# Design review: a minibinder for an archaeal NYN domain protein

The target was an NYN domain-containing protein from an unclassified archaeon.

Target sequence: MIKNIIFDGNGIIYKHTIDGDGHKKRTLKKRGVRKKLKELKNYYSLYILTDGVAKIETKIRALKRMRVYKYFKKIIATYQLRMSKKKNYKVFIKAMEIWEINAKNTVFIGHDKREIKNAKKSGLTTIQTHDITKLTEL

Starting 65-residue minibinder: MGRTEEEIREKLKEFGYSDKEAEFYLEEVKKIADDPAMLFLLDIATEEGMSEEEFREFIKKHAKN

Backbone model:
Amino acid sequence: MIKNIIFDGNGIIYKHTIDGDGHKKRTLKKRGVRKKLKELKNYYSLYILTDGVAKIETKIRALKRMRVYKYFKKIIATYQLRMSKKKNYKVFIKAMEIWEINAKNTVFIGHDKREIKNAKKSGLTTIQTHDITKLTEL
Amino acid sequence: MGRTEEEIREKLKEFGYSDKEAEFYLEEVKKIADDPAMLFLLDIATEEGMSEEEFREFIKKHAKN
């Protein structure tokens, strides 16, 4: 039985946009993402494992601005682990060790084929999608 | 504290980018971004694992805006 969901960040929870002044920021991937996360939190522990060279504080500020940070139990930017989800499957194992969760009851939801392949190699159940608002209860 | 160009190059290599790839990404983003924007764009690019073609299109898109 699935108890935990690990989300990819960019392309799943949020996307980058350019505002009217040319400033670049992260916004929710689409309408309905916040509502879906609120629903899922009732049944699962929610996590984010996101790639990138920026520190976790940058990601946390964005998630707070989007008013979704409160739905996540823990968040790791892979910069902290010095491993990319696309290049090293062991990043998923390390994240699960840190969060003290088991692959047997955990699903990774992402959009990137390389990351899905590595998540499967780490023992995770996977869902490949571009739209989490269409997910049914796991 | 701002991140130095050399520090960013090293982090790209730690994520598995070659020296050539890291230099490519840094040189392309520098064409359109000051220091604060450079980190934001590179973070997005590394989050997505963009190919060189995808990154060129990404930079071209942001250069228009």
């Amino acid at each position: 039985m699935i108890k935990n969901i690990i989300f990819d960040g960019n392309g799943i929870i949020y996307k980058h946009t350019i505002d009217g002044d040319g400033h670049k920021k992260r916004t929710l991937k689409k309408r309905g993402v916040r509502k879906k996360l609120k629903e899922l939190k009732n049944y699962y522990s929610l996590y984010i494992l996101t790639d990138g060279v920026a520190k976790i504080e940058t990601k946390i500020r964005a998630l707070k601005r989007m008013r979704v940070y409160k739905y996540f139990k823990k968040i790791i930017a892979t910069y902290q682990l010095r491993m990319s989800k696309k290049k090293n499957y062991k990043v998923f194992i390390k994240a699960m060790e840190i969060w003290e969760i088991n692959a047997k009851n955990t699903v990774f939801i992402g959009h990137d084929k390389r990351e899905i392949k590595n998540a499967k190699k780490s023992g995770l159940t996977t869902i490949q999608t571009h739209d989490i608002t269409k997910l049914t209860e796991l | 504290m701002g991140r130095t160009e050399e520090e960013i190059r090293e982090k790209l290599k730690e994520f598995g980018y070659s020296d050539k790839e890291a230099e490519f990404y840094l040189e392309e983003v520098k064409k359109i971004a000051d220091d604060p924007a450079m980190l934001f764009l590179l973070d997005i690019a590394t989050e997505e694992g963009m190919s060189e073609e995808e990154f060129r299109e990404f930079i071209k898109k942001h250069a228009k805006n």

The site combined a strand surface bearing the target's His16, Ile18 and Lys24, the loop from Asp51 to Ala54 with basic Arg26 and Lys59 nearby, and a patch around Tyr79. The binder met it mainly through helix 3, with support from helix 1. All structures and outcomes here are model predictions, untested by experiment. Each mutant was built on the best design so far and compared with it.

## Helix 1 and the end of helix 3

The first swap, E14I, replaced a binder glutamate in helix 1 that only grazed the target's Arg82. The mutant was superior by the score and was kept. Ile14 packed against the target's Tyr79, Arg82 and Met83, probably because a branched hydrocarbon suited the ring and aliphatic stretches there better than a carboxylate did.

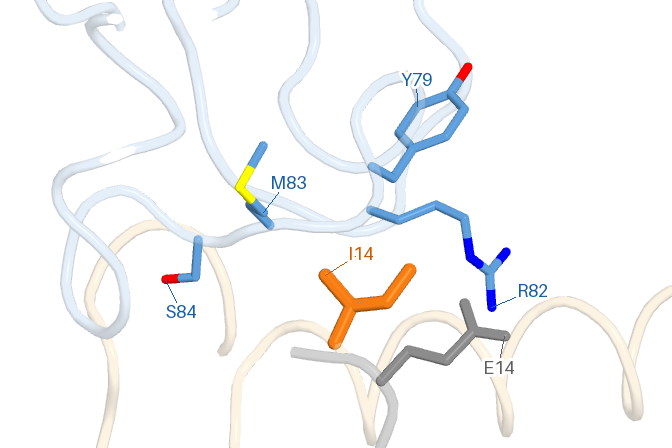
E14I beside the target's Tyr79, Arg82 and Met83, with the old side chain gray, the new one orange and target residues blue. Only one of the repeated predictions is pictured each time, with dashes for its possible hydrogen bonds; the description keeps to bonds found in a majority of the models.

E48H changed the binder's Glu48, which hydrogen-bonded to the target's Asn10 and, through its backbone, to Arg114. This swap was expected to hurt and was dropped. Histidine preserved both bonds, so the contacts did not explain the result.

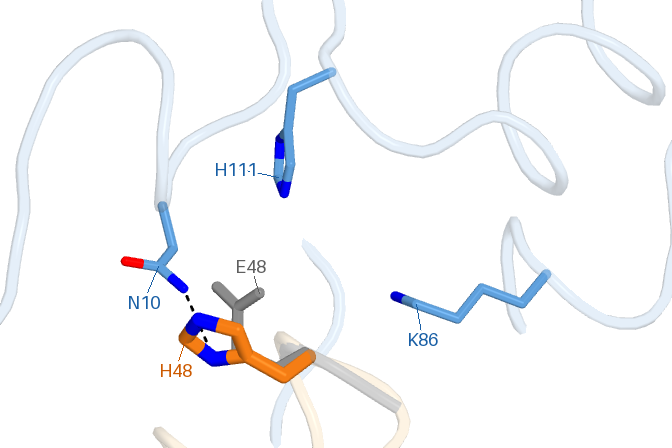
E48H with the target's Asn10, Lys86 and His111.

R3Y+E21D+E48L combined another change to Glu48 with swaps at the binder's Arg3 and Glu21, neither of which had a lasting target contact. The combination scored as superior, and all three were carried forward. Tyr3 hydrogen-bonded to the backbone of the target's Val53 and Lys55 and lay against Ala54 and Lys55. Asp21 made no stable contact, while Leu48 traded the Asn10 hydrogen bond for packing. The tyrosine was a plausible source of the gain, but this mutant could not separate the three.

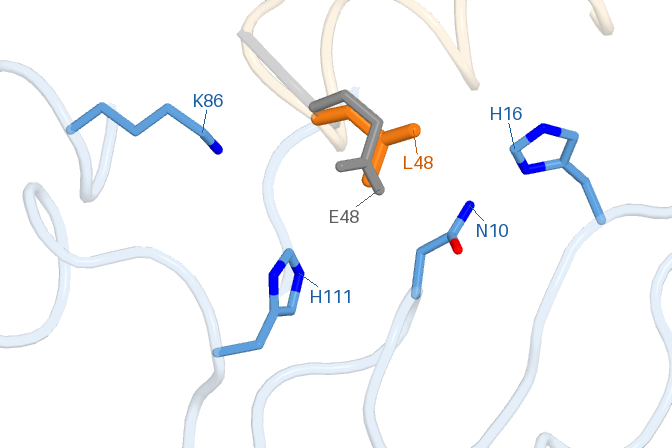
The E48L swap with the target's Asn10, His16, Lys86 and His111.

L48F enlarged the binder leucine that now rested on the target's Asn10 and kept the backbone bond to Arg114. The result was far inferior by the score, so leucine stayed. Phe48 merely brushed the target's Asn10, Lys86 and Arg114, suggesting that a bulky ring fitted this polar corner poorly.

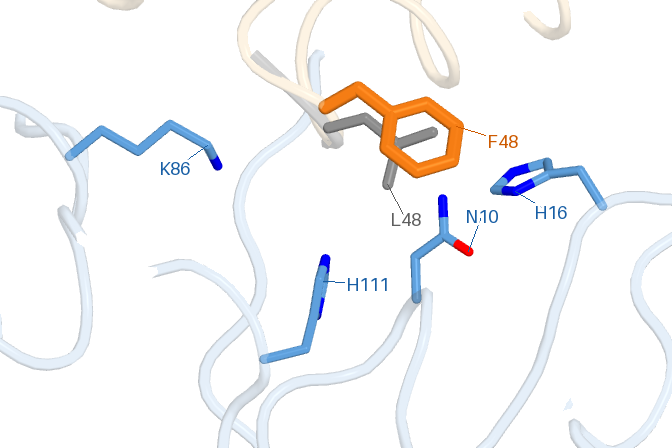
L48F with the target's Asn10, His16, Lys86 and His111.

## Helix 3 along the loop and strands

The binder's Thr46, changed in T46D, packed against the target's Gly52 and Val53 and hydrogen-bonded to the Val53 backbone. The swap was expected to hurt badly and was discarded. No reliable binding arrangement emerged. Threonine offers both a hydroxyl and a methyl group, and aspartate probably put a charge where the loop needed that mixed character.

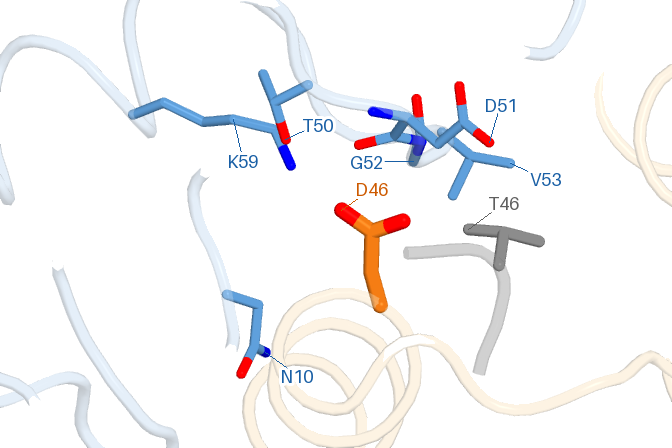
T46D laid onto the earlier design's pose, near the target's Asp51, Gly52 and Val53.

K11T+F40Q+I44Q altered three binder residues. Lys11 had lain against the target's Val53 and Tyr79, Phe40 against His16 and Lys24 through Arg26, and Ile44 against His16. By the score this mutant was much inferior, and none of it was kept. Thr11 retained only Val53, Gln40 touched only Lys24, adding a hydrogen bond to its backbone, and Gln44 stayed on His16. Reduced nonpolar coverage was a likely cause, though no single swap could be blamed.

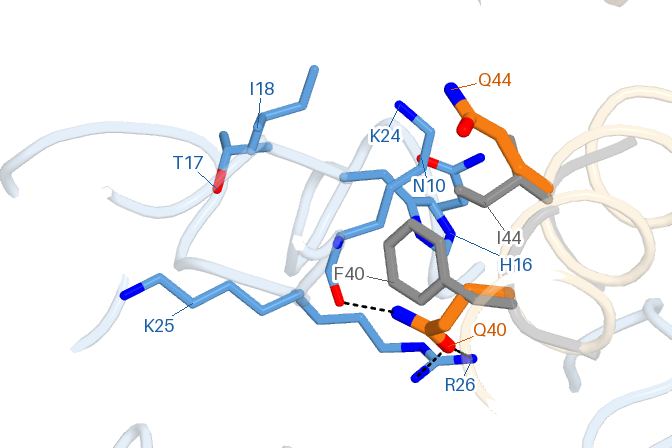
F40Q and I44Q with the target's His16, Lys24, Lys25 and Arg26.

L42K put a lysine in place of a binder leucine that made only glancing contact with the target's Val53. It was expected to hurt severely, and leucine remained. The model could not place this mutant with confidence. So light a contact hardly explained the loss; the leucine may have supported the binder's fold, or the added positive charge may have been unwelcome near a basic surface.

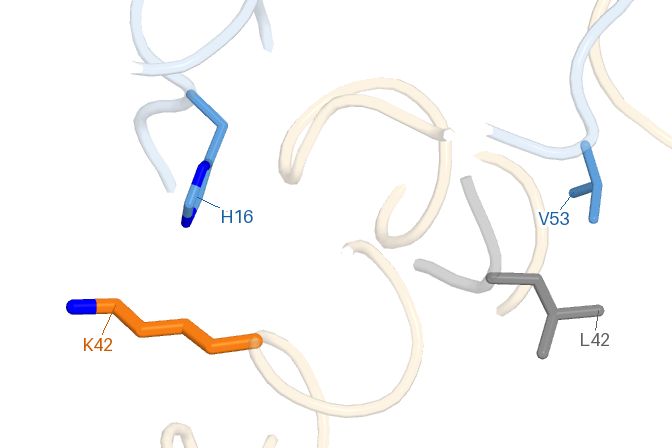
L42K overlaid on the earlier design's pose, with the target's His16 and Val53.

In L41W, the binder residue replaced was a leucine resting on the target's Lys24. The mutant proved superior by the score and became the best design so far. Trp41 reached the target's Ile18 as well as Lys24, and the binder's Ala37 also settled against Lys24. The broad indole probably covered more of the nonpolar surface formed by the isoleucine and the lysine's hydrocarbon stem.

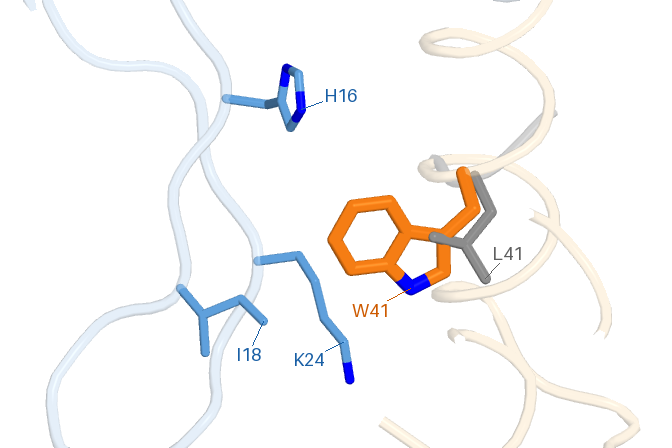
L41W with the target's His16, Ile18 and Lys24.

## The C-terminus and the polar contacts of helix 3

N65E changed the binder's last residue, which had no persistent contact with the target. The swap was expected to hurt and was left behind. Glu65 formed no lasting contact either, so the interface offered no explanation.

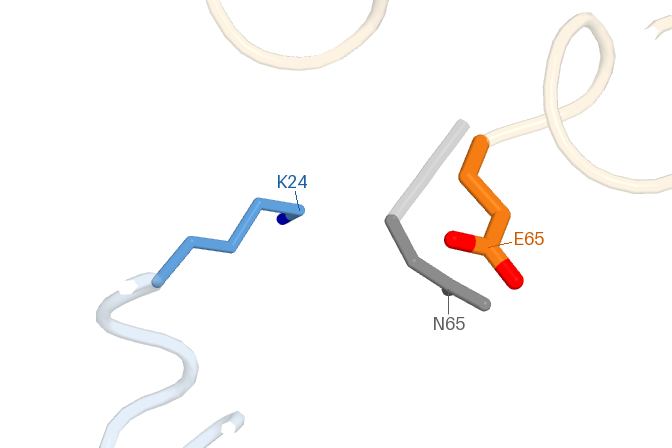
N65E with the target's Lys24.

E47Q removed the charge from the binder's Glu47. That residue formed salt bridges with the target's Arg26 and Lys59, a hydrogen bond with Asn10 and a backbone bond with Lys86. The mutant was far inferior by the score and was not adopted. Gln47 hydrogen-bonded to the target's Tyr14, His16 and Thr50, but both salt bridges were gone. Neutral hydrogen bonds apparently could not replace charge pairing here.

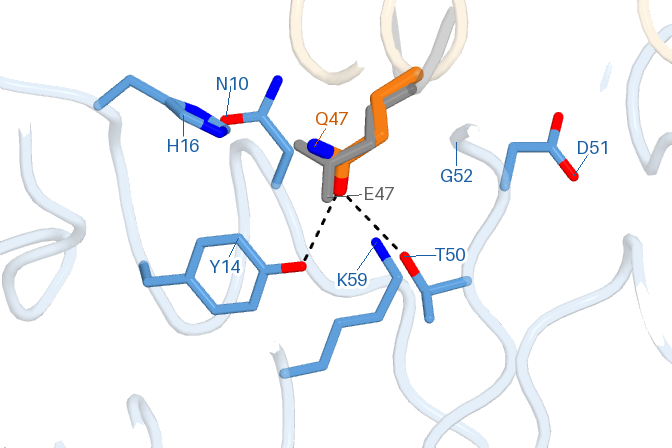
E47Q among the target's Asn10, Tyr14, His16, Thr50 and Lys59.

L48E returned the binder's Leu48, still packed on the target's Asn10, to the original glutamate. This reversal was expected to help and was retained. Glu48 regained the hydrogen bond to Asn10, which the binder's Glu47 gave up, and kept the backbone bond to the target's Arg114. Since histidine had made the same bonds yet fared worse than glutamate, charge or shape probably mattered too. The earlier triple mutant had therefore likely gained from its other swaps.

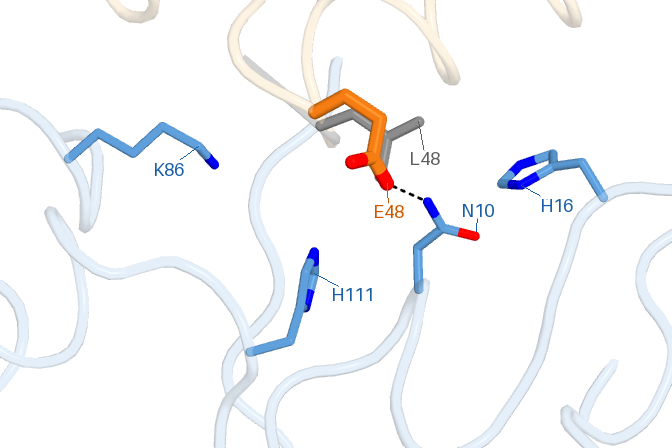
L48E with the target's Asn10, His16, Lys86 and His111.

## Helix 1 and the flanks of helix 3

K11L replaced the binder lysine lying along the target's Val53 and Tyr79. It came out inferior by the score, so lysine stayed. Leu11 touched the same residues, but the binder's Ile14 lost contact with Tyr79, and its Thr46 with Gly52. The branched side chain may have disturbed neighbors that a flexible lysine accommodated.

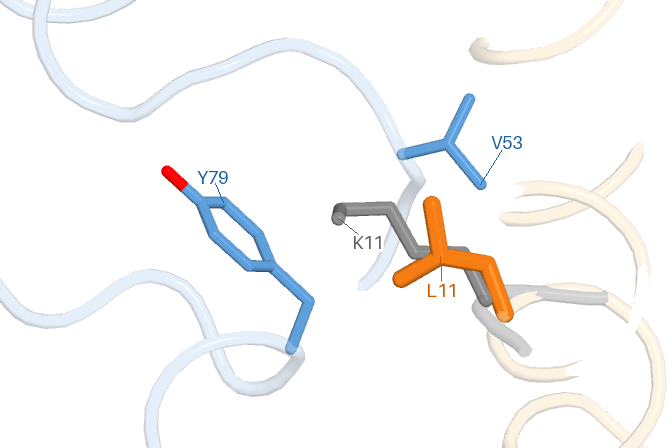
K11L with the target's Val53 and Tyr79.

G49N added a side chain to the binder's Gly49, just past helix 3, whose backbone hydrogen-bonded to the target's Arg114. The change was expected to hurt considerably and was rejected. Asn49 packed on the target's Lys86, and the Arg114 bond disappeared. Glycine's small size and backbone freedom probably allowed the loop to make that bond.

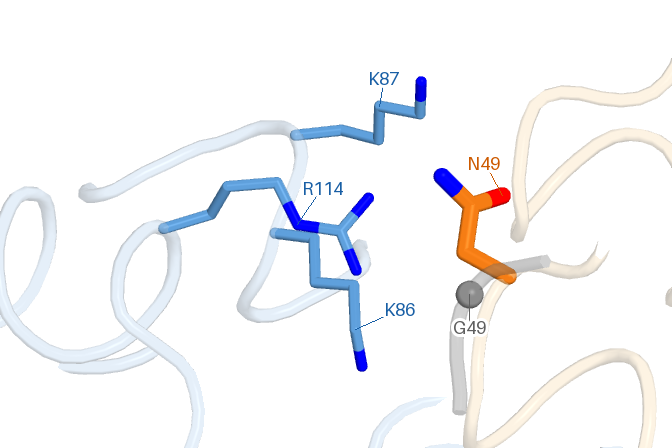
G49N with the target's Lys86, Lys87 and Arg114.

E10P+L39I+F40M changed three binder positions. Glu10 had a salt bridge with the target's Arg82, Leu39 skimmed Val53, and Phe40 covered His16, Lys24 and Lys25. The score marked this mutant as far inferior, and all three swaps were dropped. Pro10 lost the Arg82 contact, Ile39 packed on the target's Ala54, and Met40 touched His16, Lys24 and Arg26. Proline could have distorted helix 1 besides removing the salt bridge, but its effect was not isolated.

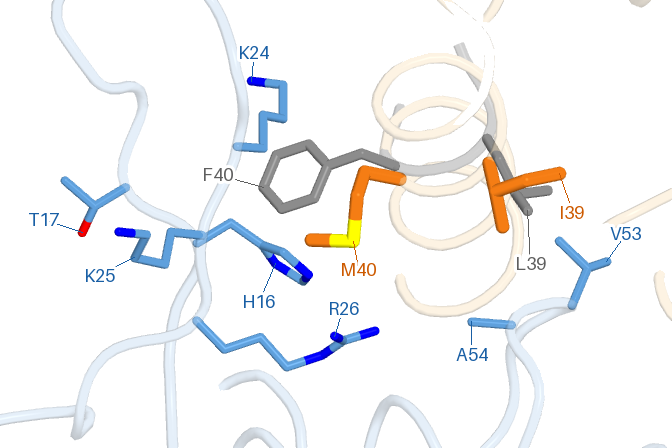
F40M and L39I with the target's His16, Lys24, Arg26, Val53 and Ala54.

A37E placed an acid at the binder's Ala37, which sat against the target's Lys24. This was expected to hurt greatly, and alanine was retained. Glu37 packed on the lysine without forming a salt bridge. The contacts left the size of the loss unexplained, but a nearby opposite charge was evidently no guarantee of pairing.

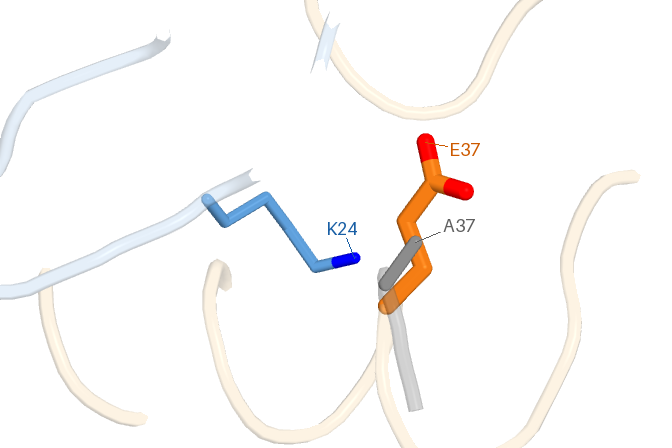
A37E with the target's Lys24.

## Residues facing the target's central loop

F15Q+G16D+E48H began from the binder's Phe15, which was nestled among the target's Asp51, Gly52, Val53, Tyr79 and Ser84. The binder's Gly16 just reached the target's Lys87, and its Glu48 bonded to Asn10 and Arg114. The mutant was greatly inferior by the score and was set aside. Its position on the target was uncertain. Losing the well-packed ring was a plausible cause, but E48H had already been unfavorable alone, and G16D may have contributed.

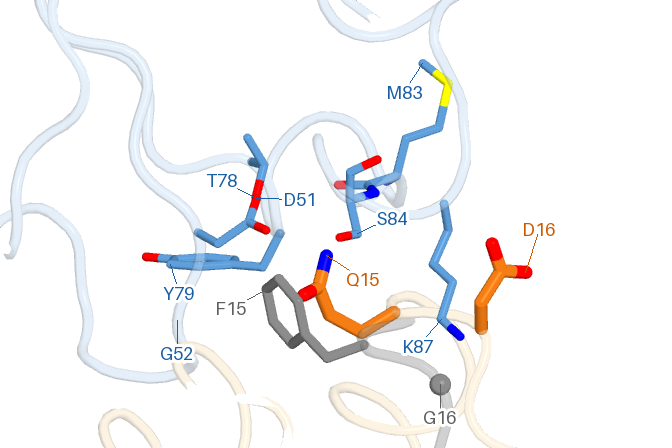
F15Q and G16D laid onto the earlier design's pose, with the target's Asp51, Gly52, Tyr79, Ser84 and Lys87.

D43Y replaced the binder's Asp43, which formed salt bridges with the target's Arg26 and Lys59 and hydrogen bonds with His16 and the backbone of Val53 and Ala54. The swap was expected to hurt heavily and was not kept. The prediction yielded no dependable complex. A large neutral ring probably could neither fit this space nor reproduce the carboxylate's network.

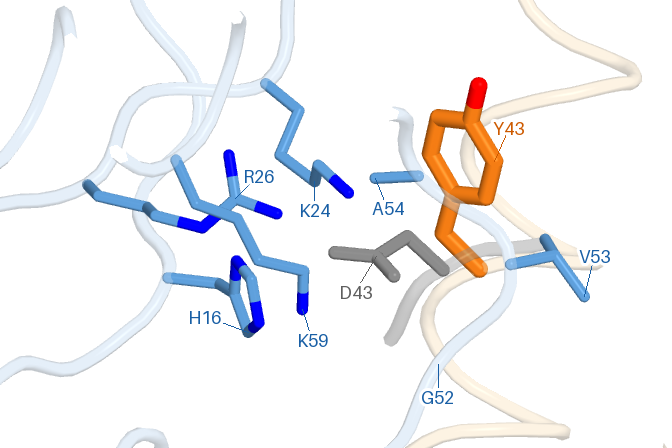
D43Y with the target's His16, Arg26, Val53, Ala54 and Lys59.

## What the target wants from a binder

The best design overall carried R3Y+E14I+E21D+L41W. It was far superior to the start by the score, and its interface was predicted with confidence.

Final sequence: MGYTEEEIREKLKIFGYSDKDAEFYLEEVKKIADDPAMLFWLDIATEEGMSEEEFREFIKKHAKN

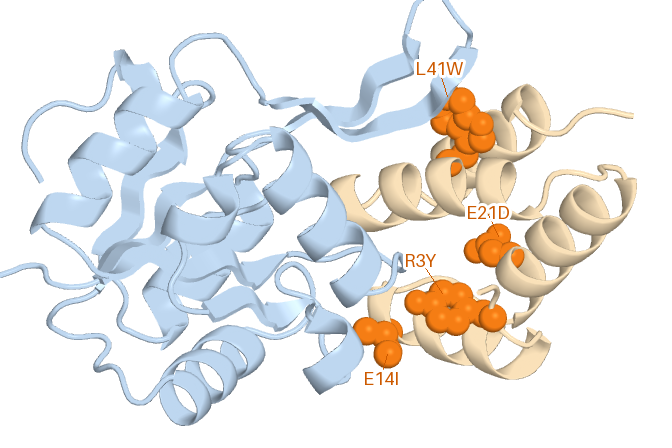
The final complex, with the target pale blue, the binder pale orange and the side chains that differ from the start as orange spheres.

The predictions favored an acidic center on helix 3: the binder's Asp43 paired with the target's Arg26 and Lys59, and its Glu47 with at least Lys59. Beside them, Thr46 supplied a small, uncharged hydrogen-bonding group for the Val53 backbone. Glutamate was the best residue tried at binder position 48, facing the target's Asn10, and Gly49 preserved a backbone bond to Arg114.

Around that center, the predictions favored nonpolar coverage, with the binder's Ile14 on the target's Tyr79, Arg82 and Met83, and its Trp41 on Ile18 and Lys24. The binder's Lys11, Ala37 and Leu42 were each preferred to the one alternative tried alone. Its Tyr3, Glu10, Phe15, Phe40 and Ile44 also made useful-looking contacts, but were only changed alongside other residues.

The changes to avoid, by these predictions, were neutralizing binder positions 43 or 47, adding charge at 37, 42 or 46, placing a ring at 48, and giving up the glycine at 49.